Interviewer: The target is an MgtE magnesium transporter intracellular domain-containing protein from Thioalkalivibrio: MNQLYAGTGTPAHYSAHEAVTAAPILWRDERPDAAFEVVRRALRSGEAGTGRLRLMQLTGSVQADVMRQLPLEDAAHLARGLSNYALATICERLPASTARPILRSLPDFKRQGVEMILAHRRNL

The starting design is a 70-residue minibinder: MSEKEIKIALSISVLKKLEKELSESIYFFQYSLKKAKDDEKMIKLLIKIFIEELKTLKSIVEDVIKELES

How does it sit?

Designer: All structures and binding outcomes here are computed predictions, with nothing measured experimentally. The binder's second helix lies along the target. At one end, its L45, K48 and I49 gather around target F109, with L46 against target M116. Midway, binder E53 hydrogen-bonds to the backbone of target N84, T56 meets target G81 and L82, and I60 rests on target M56. Farther along, binder V64 and E67 touch target L53, and E67 forms a salt bridge with target R54.

Interviewer: The first candidate carries the binder mutations E21->H + L57->S. How would you categorise their predicted effect?

Designer: E21, on the first helix, has no steady target contact, and L57, on the second, grazes target S83. The pair is predicted to be affinity-enhancing and becomes the working design. Neither new residue holds a contact, though binder E53 gains a hydrogen bond to target N84. The benefit may be indirect, and neither mutation can take sole credit.

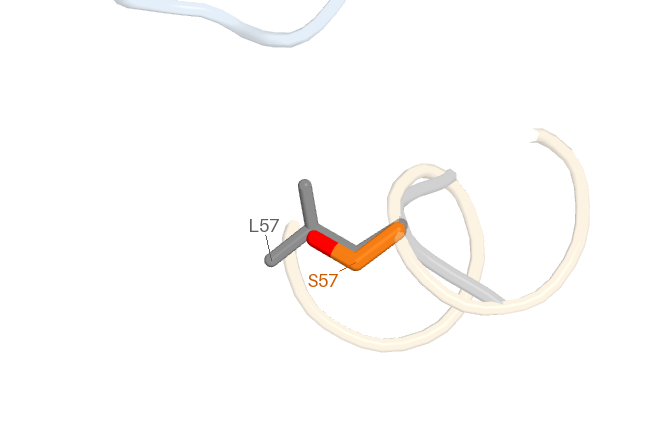
L57->S with the old binder overlaid on the new pose, old side chain gray and new orange; target residues, otherwise blue, are too distant to draw. Dashes in these pictures mark polar contacts in a single prediction; only those that persist from model to model count as bonds in the text.

Interviewer: Is the K48->H variant predicted to be a stronger binder?

Designer: K48 lies against target F109. Yes, the variant is predicted to be much stronger, and it is carried forward. H48 still meets F109, but the pose shifts, bringing binder L10 onto target Q57 and binder V14 onto target L53 and M56. Histidine's ring may suit its aromatic neighbour better than a flexible, charged lysine, helping the first helix settle.

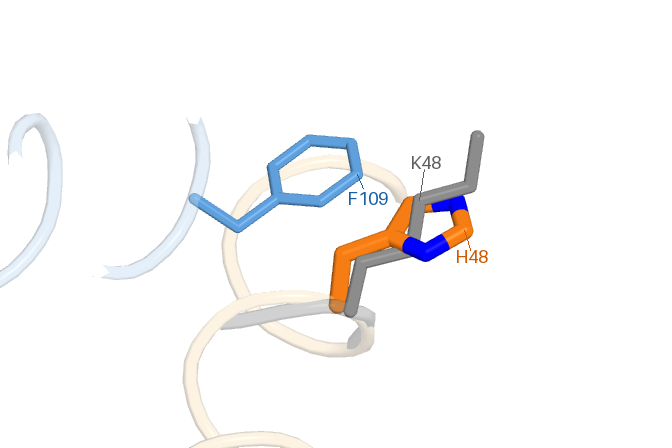
K48->H beside target F109.

Interviewer: What does E24->Q + Y31->K do to predicted affinity?

Designer: On the first helix, E24 rests on target Y85 and Y31 on target H120. The pair lowers predicted affinity sharply. Neither replacement keeps a steady contact, the pose moves, and binder L10 and V14 lose their recent packing. Either mutation could be responsible.

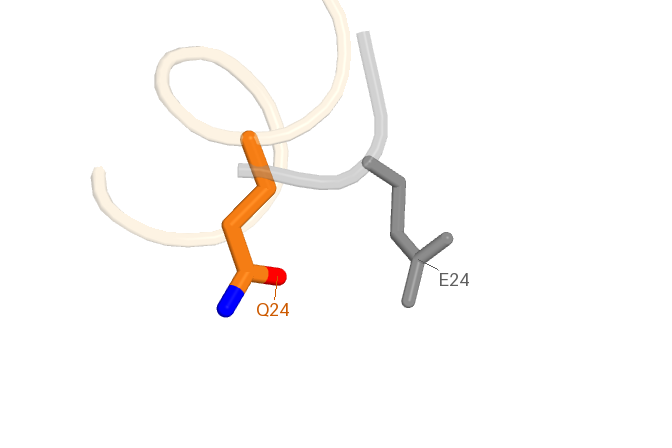
E24->Q, old binder overlaid on the new pose, with no target residue near enough to draw.

Interviewer: What happens to modelled affinity when Y31->K is introduced alone, replacing the ring against target H120?

Designer: Modelled affinity falls steeply. K31 loses that contact, and the shifted pose again costs packing at binder L10 and V14, despite a new salt bridge from binder K66 to target E47. This mutation is damaging by itself, probably because the tyrosine ring helps anchor the first helix.

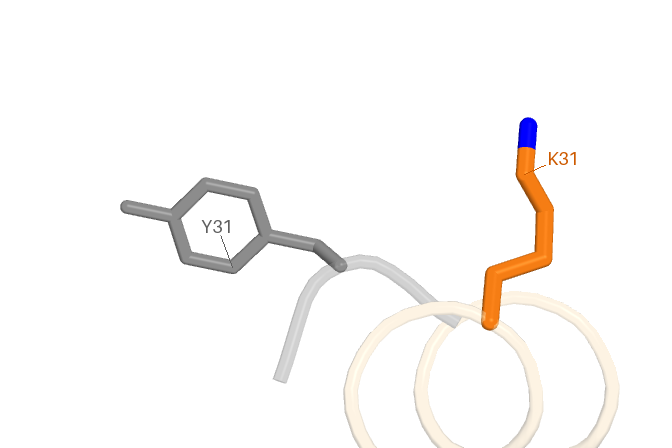
Y31->K, old binder overlaid on the new pose, with no target residue in drawing range.

Interviewer: How would you categorise I60->Q?

Designer: I60 sits on target M56. The mutation is predicted to be affinity-reducing. In a shifted pose, Q60 meets target L82 and hydrogen-bonds to the backbone of target S83, while binder K20, H21 and D63 lose packing on target Y85, S83 and L53, respectively. A polar amide seems a poor substitute for hydrophobic contact with methionine.

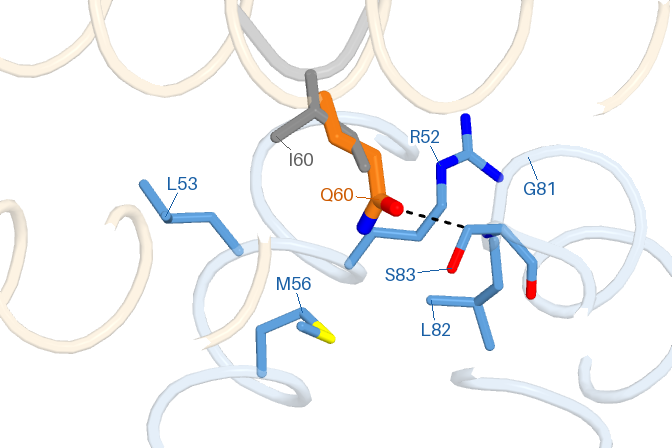
I60->Q with target M56, L82, S83 and their neighbours.

Interviewer: Is E24->Q + I60->Q expected to bind more strongly?

Designer: The original residues touch target Y85 and M56, respectively. No, it is predicted to be far weaker. Q60 keeps M56 and hydrogen-bonds to the backbone of target G81, and binder E67 bonds to target T50. But Q24 leaves Y85, and binder L10 and V14 lose packing as the pose moves. The drop exceeds that for I60->Q alone, suggesting E24 matters.

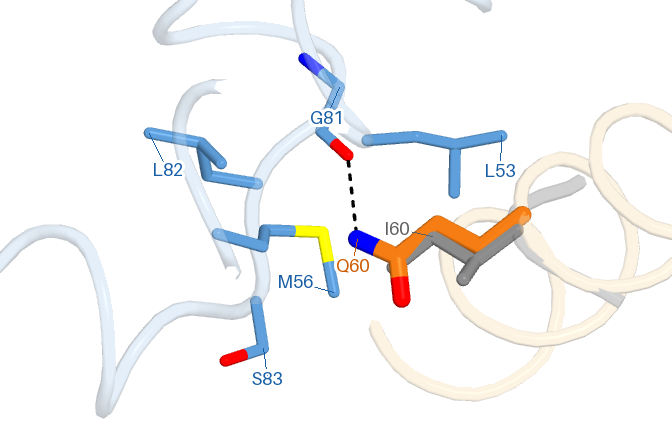
I60->Q among target L53, M56, G81, L82 and S83.

Interviewer: What does S57->L + I60->Q do to computed affinity?

Designer: S57 has no steady partner, while I60 has target M56. The pair lowers computed affinity greatly. L57 finds no lasting contact, and Q60 again touches M56 and bonds to the backbone of target G81. The pose shifts at the expense of binder L10 and V14. Given its effect alone, glutamine probably contributes.

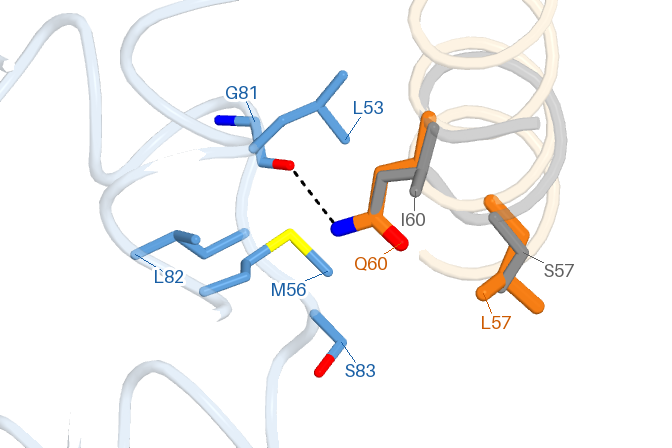
S57->L + I60->Q with target L53, M56, G81, L82 and S83.

Interviewer: What happens to predicted affinity with L45->K?

Designer: L45 lies against target F109 and Q112. Predicted affinity holds steady, so the working design keeps leucine. K45 retains both contacts and adds a hydrogen bond to Q112, while binder V14 loses target L53. Lysine's hydrocarbon stem can plausibly stand in for leucine here.

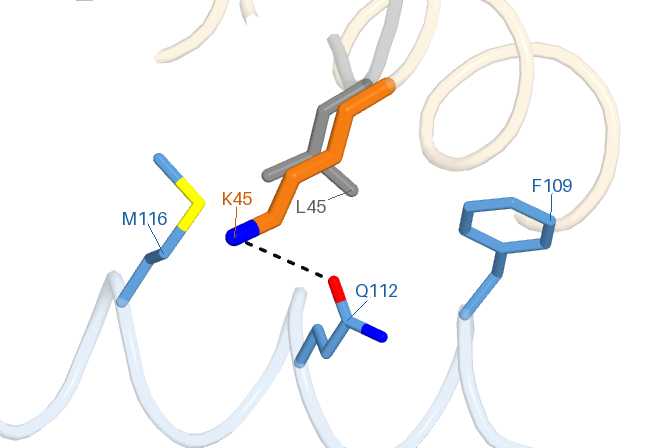
L45->K near target F109, Q112 and M116.

Interviewer: Which category fits S25->A + E67->D?

Designer: S25, on the first helix, has no stable contact; E67 touches target L53 and pairs with target R54. The prediction is affinity-neutral, and neither mutation is kept. A25 remains unengaged, the shorter D67 only brushes L53, and binder K20 loses target Y85. The salt bridge disappears, so it looks dispensable.

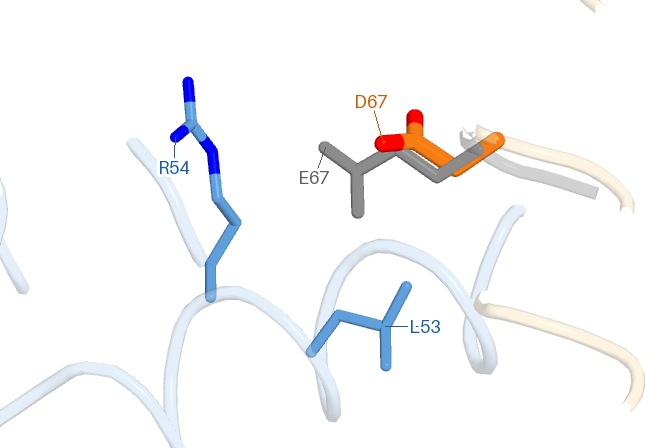
E67->D beside target L53 and R54.

Interviewer: I60->V changes the residue on target M56. Is that variant predicted to be stronger?

Designer: No, it is predicted to be much weaker. V60 still touches M56, while binder K20 loses target Y85. Valine is one carbon smaller and may fill the space less well, but the contacts hardly explain so large a drop.

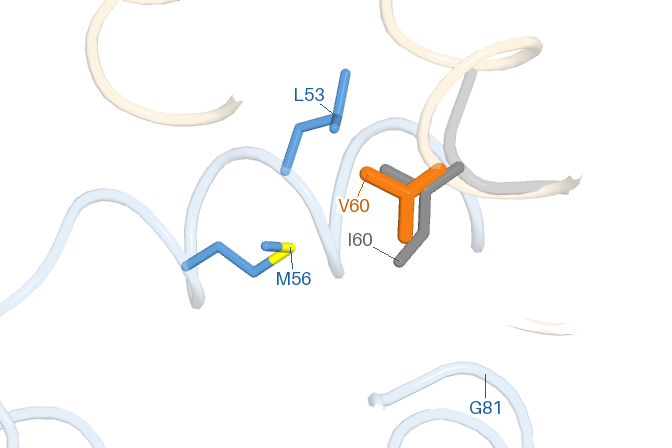
I60->V with target L53, M56 and G81.

Interviewer: What does L46->Y + E67->L do to modelled affinity?

Designer: L46 rests on target M116, and E67 engages target L53 and R54. Modelled affinity shows no meaningful change, and the working design stays. Y46 keeps M116, and L67 keeps L53 without the salt bridge. Binder V14 and K20 lose target Q57 and Y85, respectively. Both mutated positions seem tolerant of another side chain that can pack.

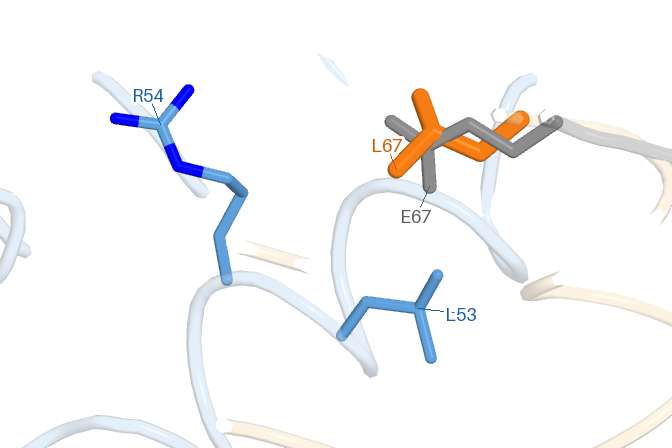
E67->L beside target L53 and R54.

Interviewer: What happens to computed affinity when E24->A + E67->D goes in?

Designer: E24 leans on target Y85, and E67 on target L53 and R54. Computed affinity falls a long way. A24 loses Y85, D67 retains only L53, and the pose shifts, stripping packing from binder L10 and V14. Since E67->D is tolerated in another pairing, suspicion falls on position 24, where alanine may be too short to support the first helix.

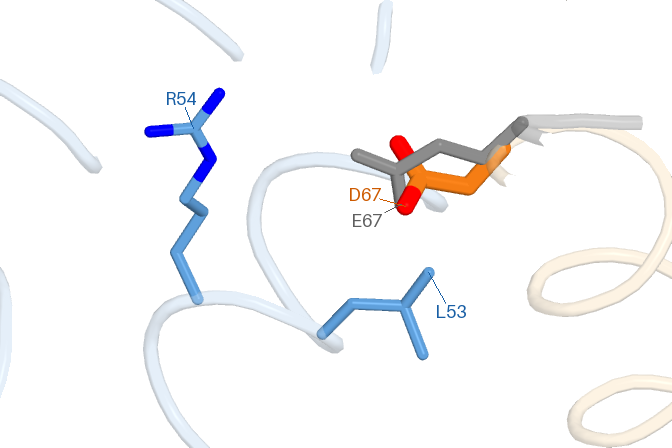
E67->D with target L53 and R54.

Interviewer: How would you categorise H21->L + I49->Y?

Designer: H21 now hydrogen-bonds to target S83 and nestles against target S83, Y85 and A86; I49 lies on target Q112 and G113. The prediction is strongly affinity-reducing, with no reliable placement from which to read contacts. Leucine's side chain cannot make that hydrogen bond, and tyrosine may crowd the target helix, but the effects cannot be separated.

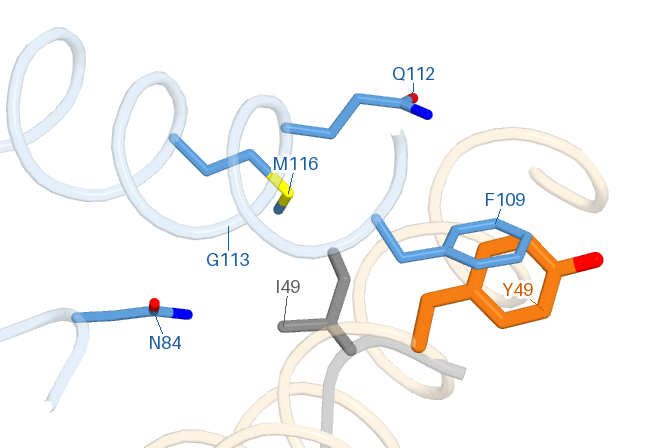
I49->Y overlaid on the earlier pose, with target N84, F109, Q112, G113 and M116.

Interviewer: Is I6->M + V64->N a stronger binder in the predictions?

Designer: I6, early in the first helix, touches target L4 and P24, while V64 covers target L53. No, it is predicted to be far weaker, and its position on the target is uncertain. Polar asparagine may suit L53 poorly, or flexible methionine may fit worse than isoleucine.

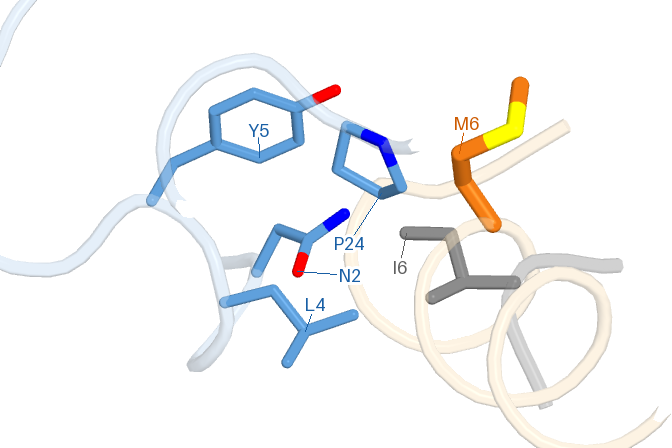
I6->M overlaid on the earlier pose, with target N2, L4, Y5 and P24.

Interviewer: What does I49->L + E53->A do to expected affinity?

Designer: I49 meets target Q112 and G113; E53 lies against target S83 and N84, hydrogen-bonding to the latter. The pair lowers expected affinity severely, leaving no trustworthy pose. Alanine removes the hydrogen-bonding group, and leucine branches differently against the target helix. Either could unseat the binder.

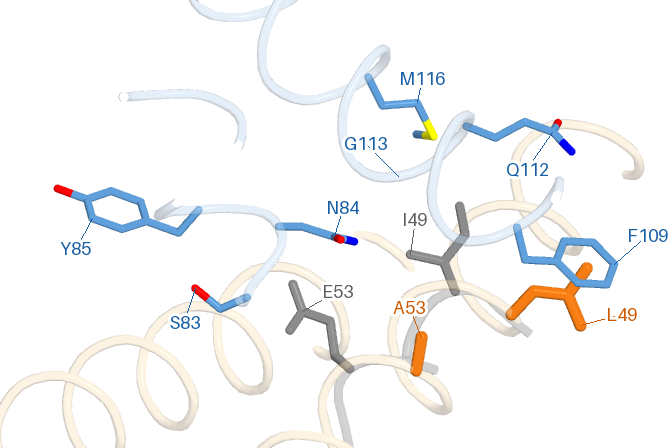
I49->L + E53->A overlaid on the earlier pose, with target residues including S83, N84, Q112 and G113.

Interviewer: What happens to predicted affinity with F28->M + S57->L?

Designer: F28, on the first helix, contacts target M116, I117 and H120; S57 has no steady partner. Predicted affinity rises, and this becomes the working design. M28 keeps I117 and H120, and the restored L57 grazes target S83. Binder Y27 now packs against and hydrogen-bonds to target H120, though binder V14 loses target L53. Flexible methionine may let Y27 approach, but neither mutation is tested alone.

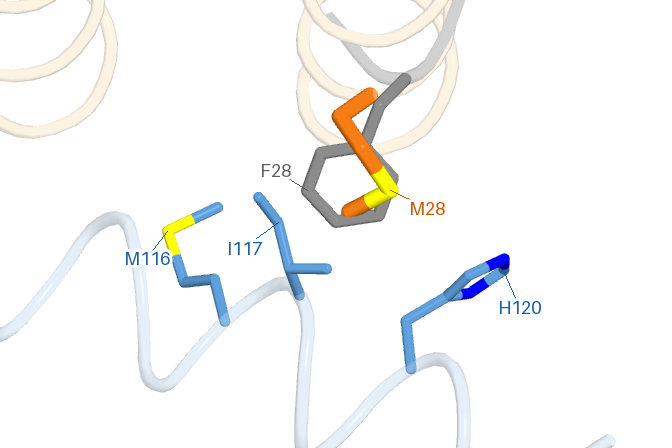
F28->M beside target M116, I117 and H120.

Interviewer: On this working design, how would you categorise E24->Q + I60->Q?

Designer: E24 still touches target Y85, and I60 target M56. The pair is again predicted to be strongly affinity-reducing. Q24 loses Y85, while Q60 keeps M56 and bonds to the backbone of target G81. The pose moves, and binder L10 and V14 lose packing, which the new hydrogen bonding apparently cannot replace.

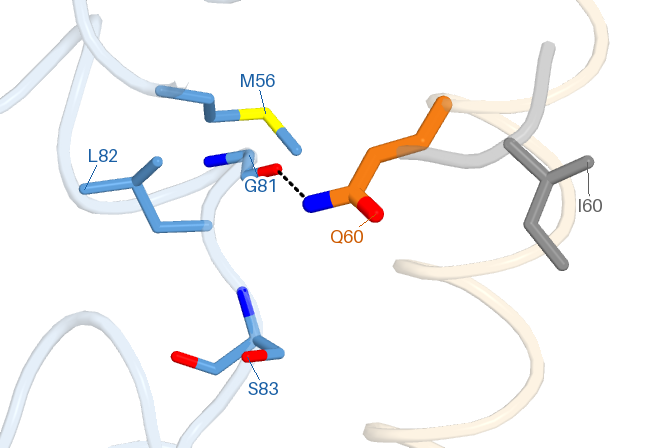
I60->Q, old binder overlaid on the new pose, with target M56, G81, L82 and S83.

Interviewer: Is I49->A + I60->M predicted to bind more strongly?

Designer: I49 sits against target F109, Q112 and G113, and I60 against target M56. No, it is predicted to be much weaker. A49 merely brushes F109, and M60 skims target M56, G81, L82 and S83. Binder Y27 loses target H120, and binder K20 loses target Y85. Both replacements are nonpolar, so size and shape probably matter too.

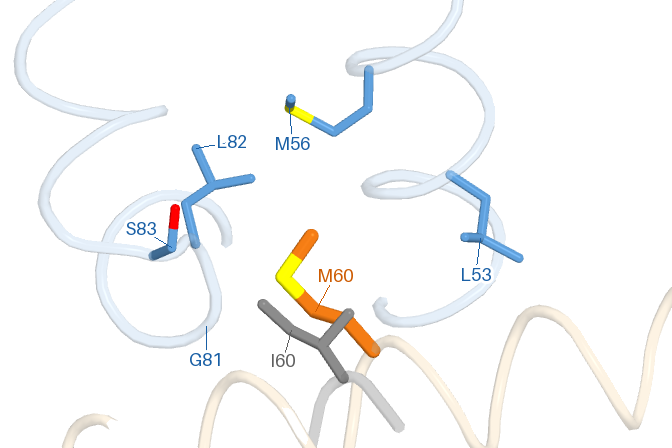
I60->M among target L53, M56, G81, L82 and S83.

Interviewer: Which design comes out best overall?

Designer: The one carrying E21->H + F28->M + K48->H, with position 57 back to leucine. It is predicted to bind far better than the start, through a confidently modelled interface involving both helices.

Its sequence is: MSEKEIKIALSISVLKKLEKHLSESIYMFQYSLKKAKDDEKMIKLLIHIFIEELKTLKSIVEDVIKELES

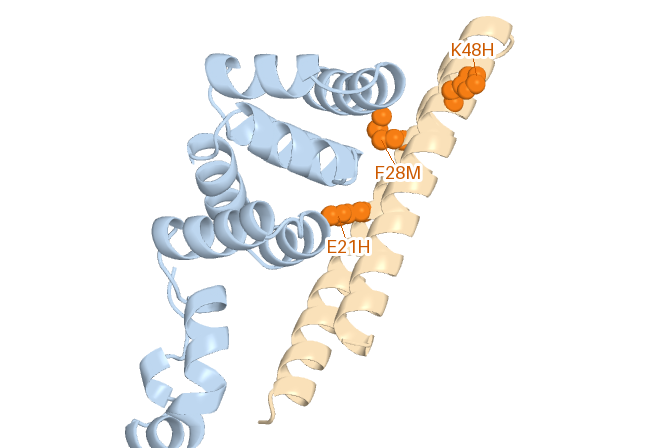
The whole final complex, target pale blue and binder pale orange, with side chains that differ from the start as orange spheres.

Interviewer: What does this target want from a binder?

Designer: The predictions favor keeping both helices seated. On the binder's second helix, the clearest preferences are histidine at 48 against target F109 and isoleucine at 60 against target M56. Paired mutations also suggest keeping binder I49 against target Q112 and G113, E53 hydrogen-bonded to target N84, and nonpolar V64 on target L53.

On the first helix, they favor the ring of Y31 against target H120 and, less directly, E24 against target Y85. The best design also places H21 at target S83, Y27 and M28 around target H120, and hydrophobic L10 and V14 by target Q57, although their individual contributions are unresolved.

Binder positions 45, 46 and 67 look tolerant, and the salt bridge to target R54 appears optional. The predictions argue against lysine at binder position 31, glutamine or valine at 60, and trading close packing along the first helix for a new hydrogen bond or salt bridge.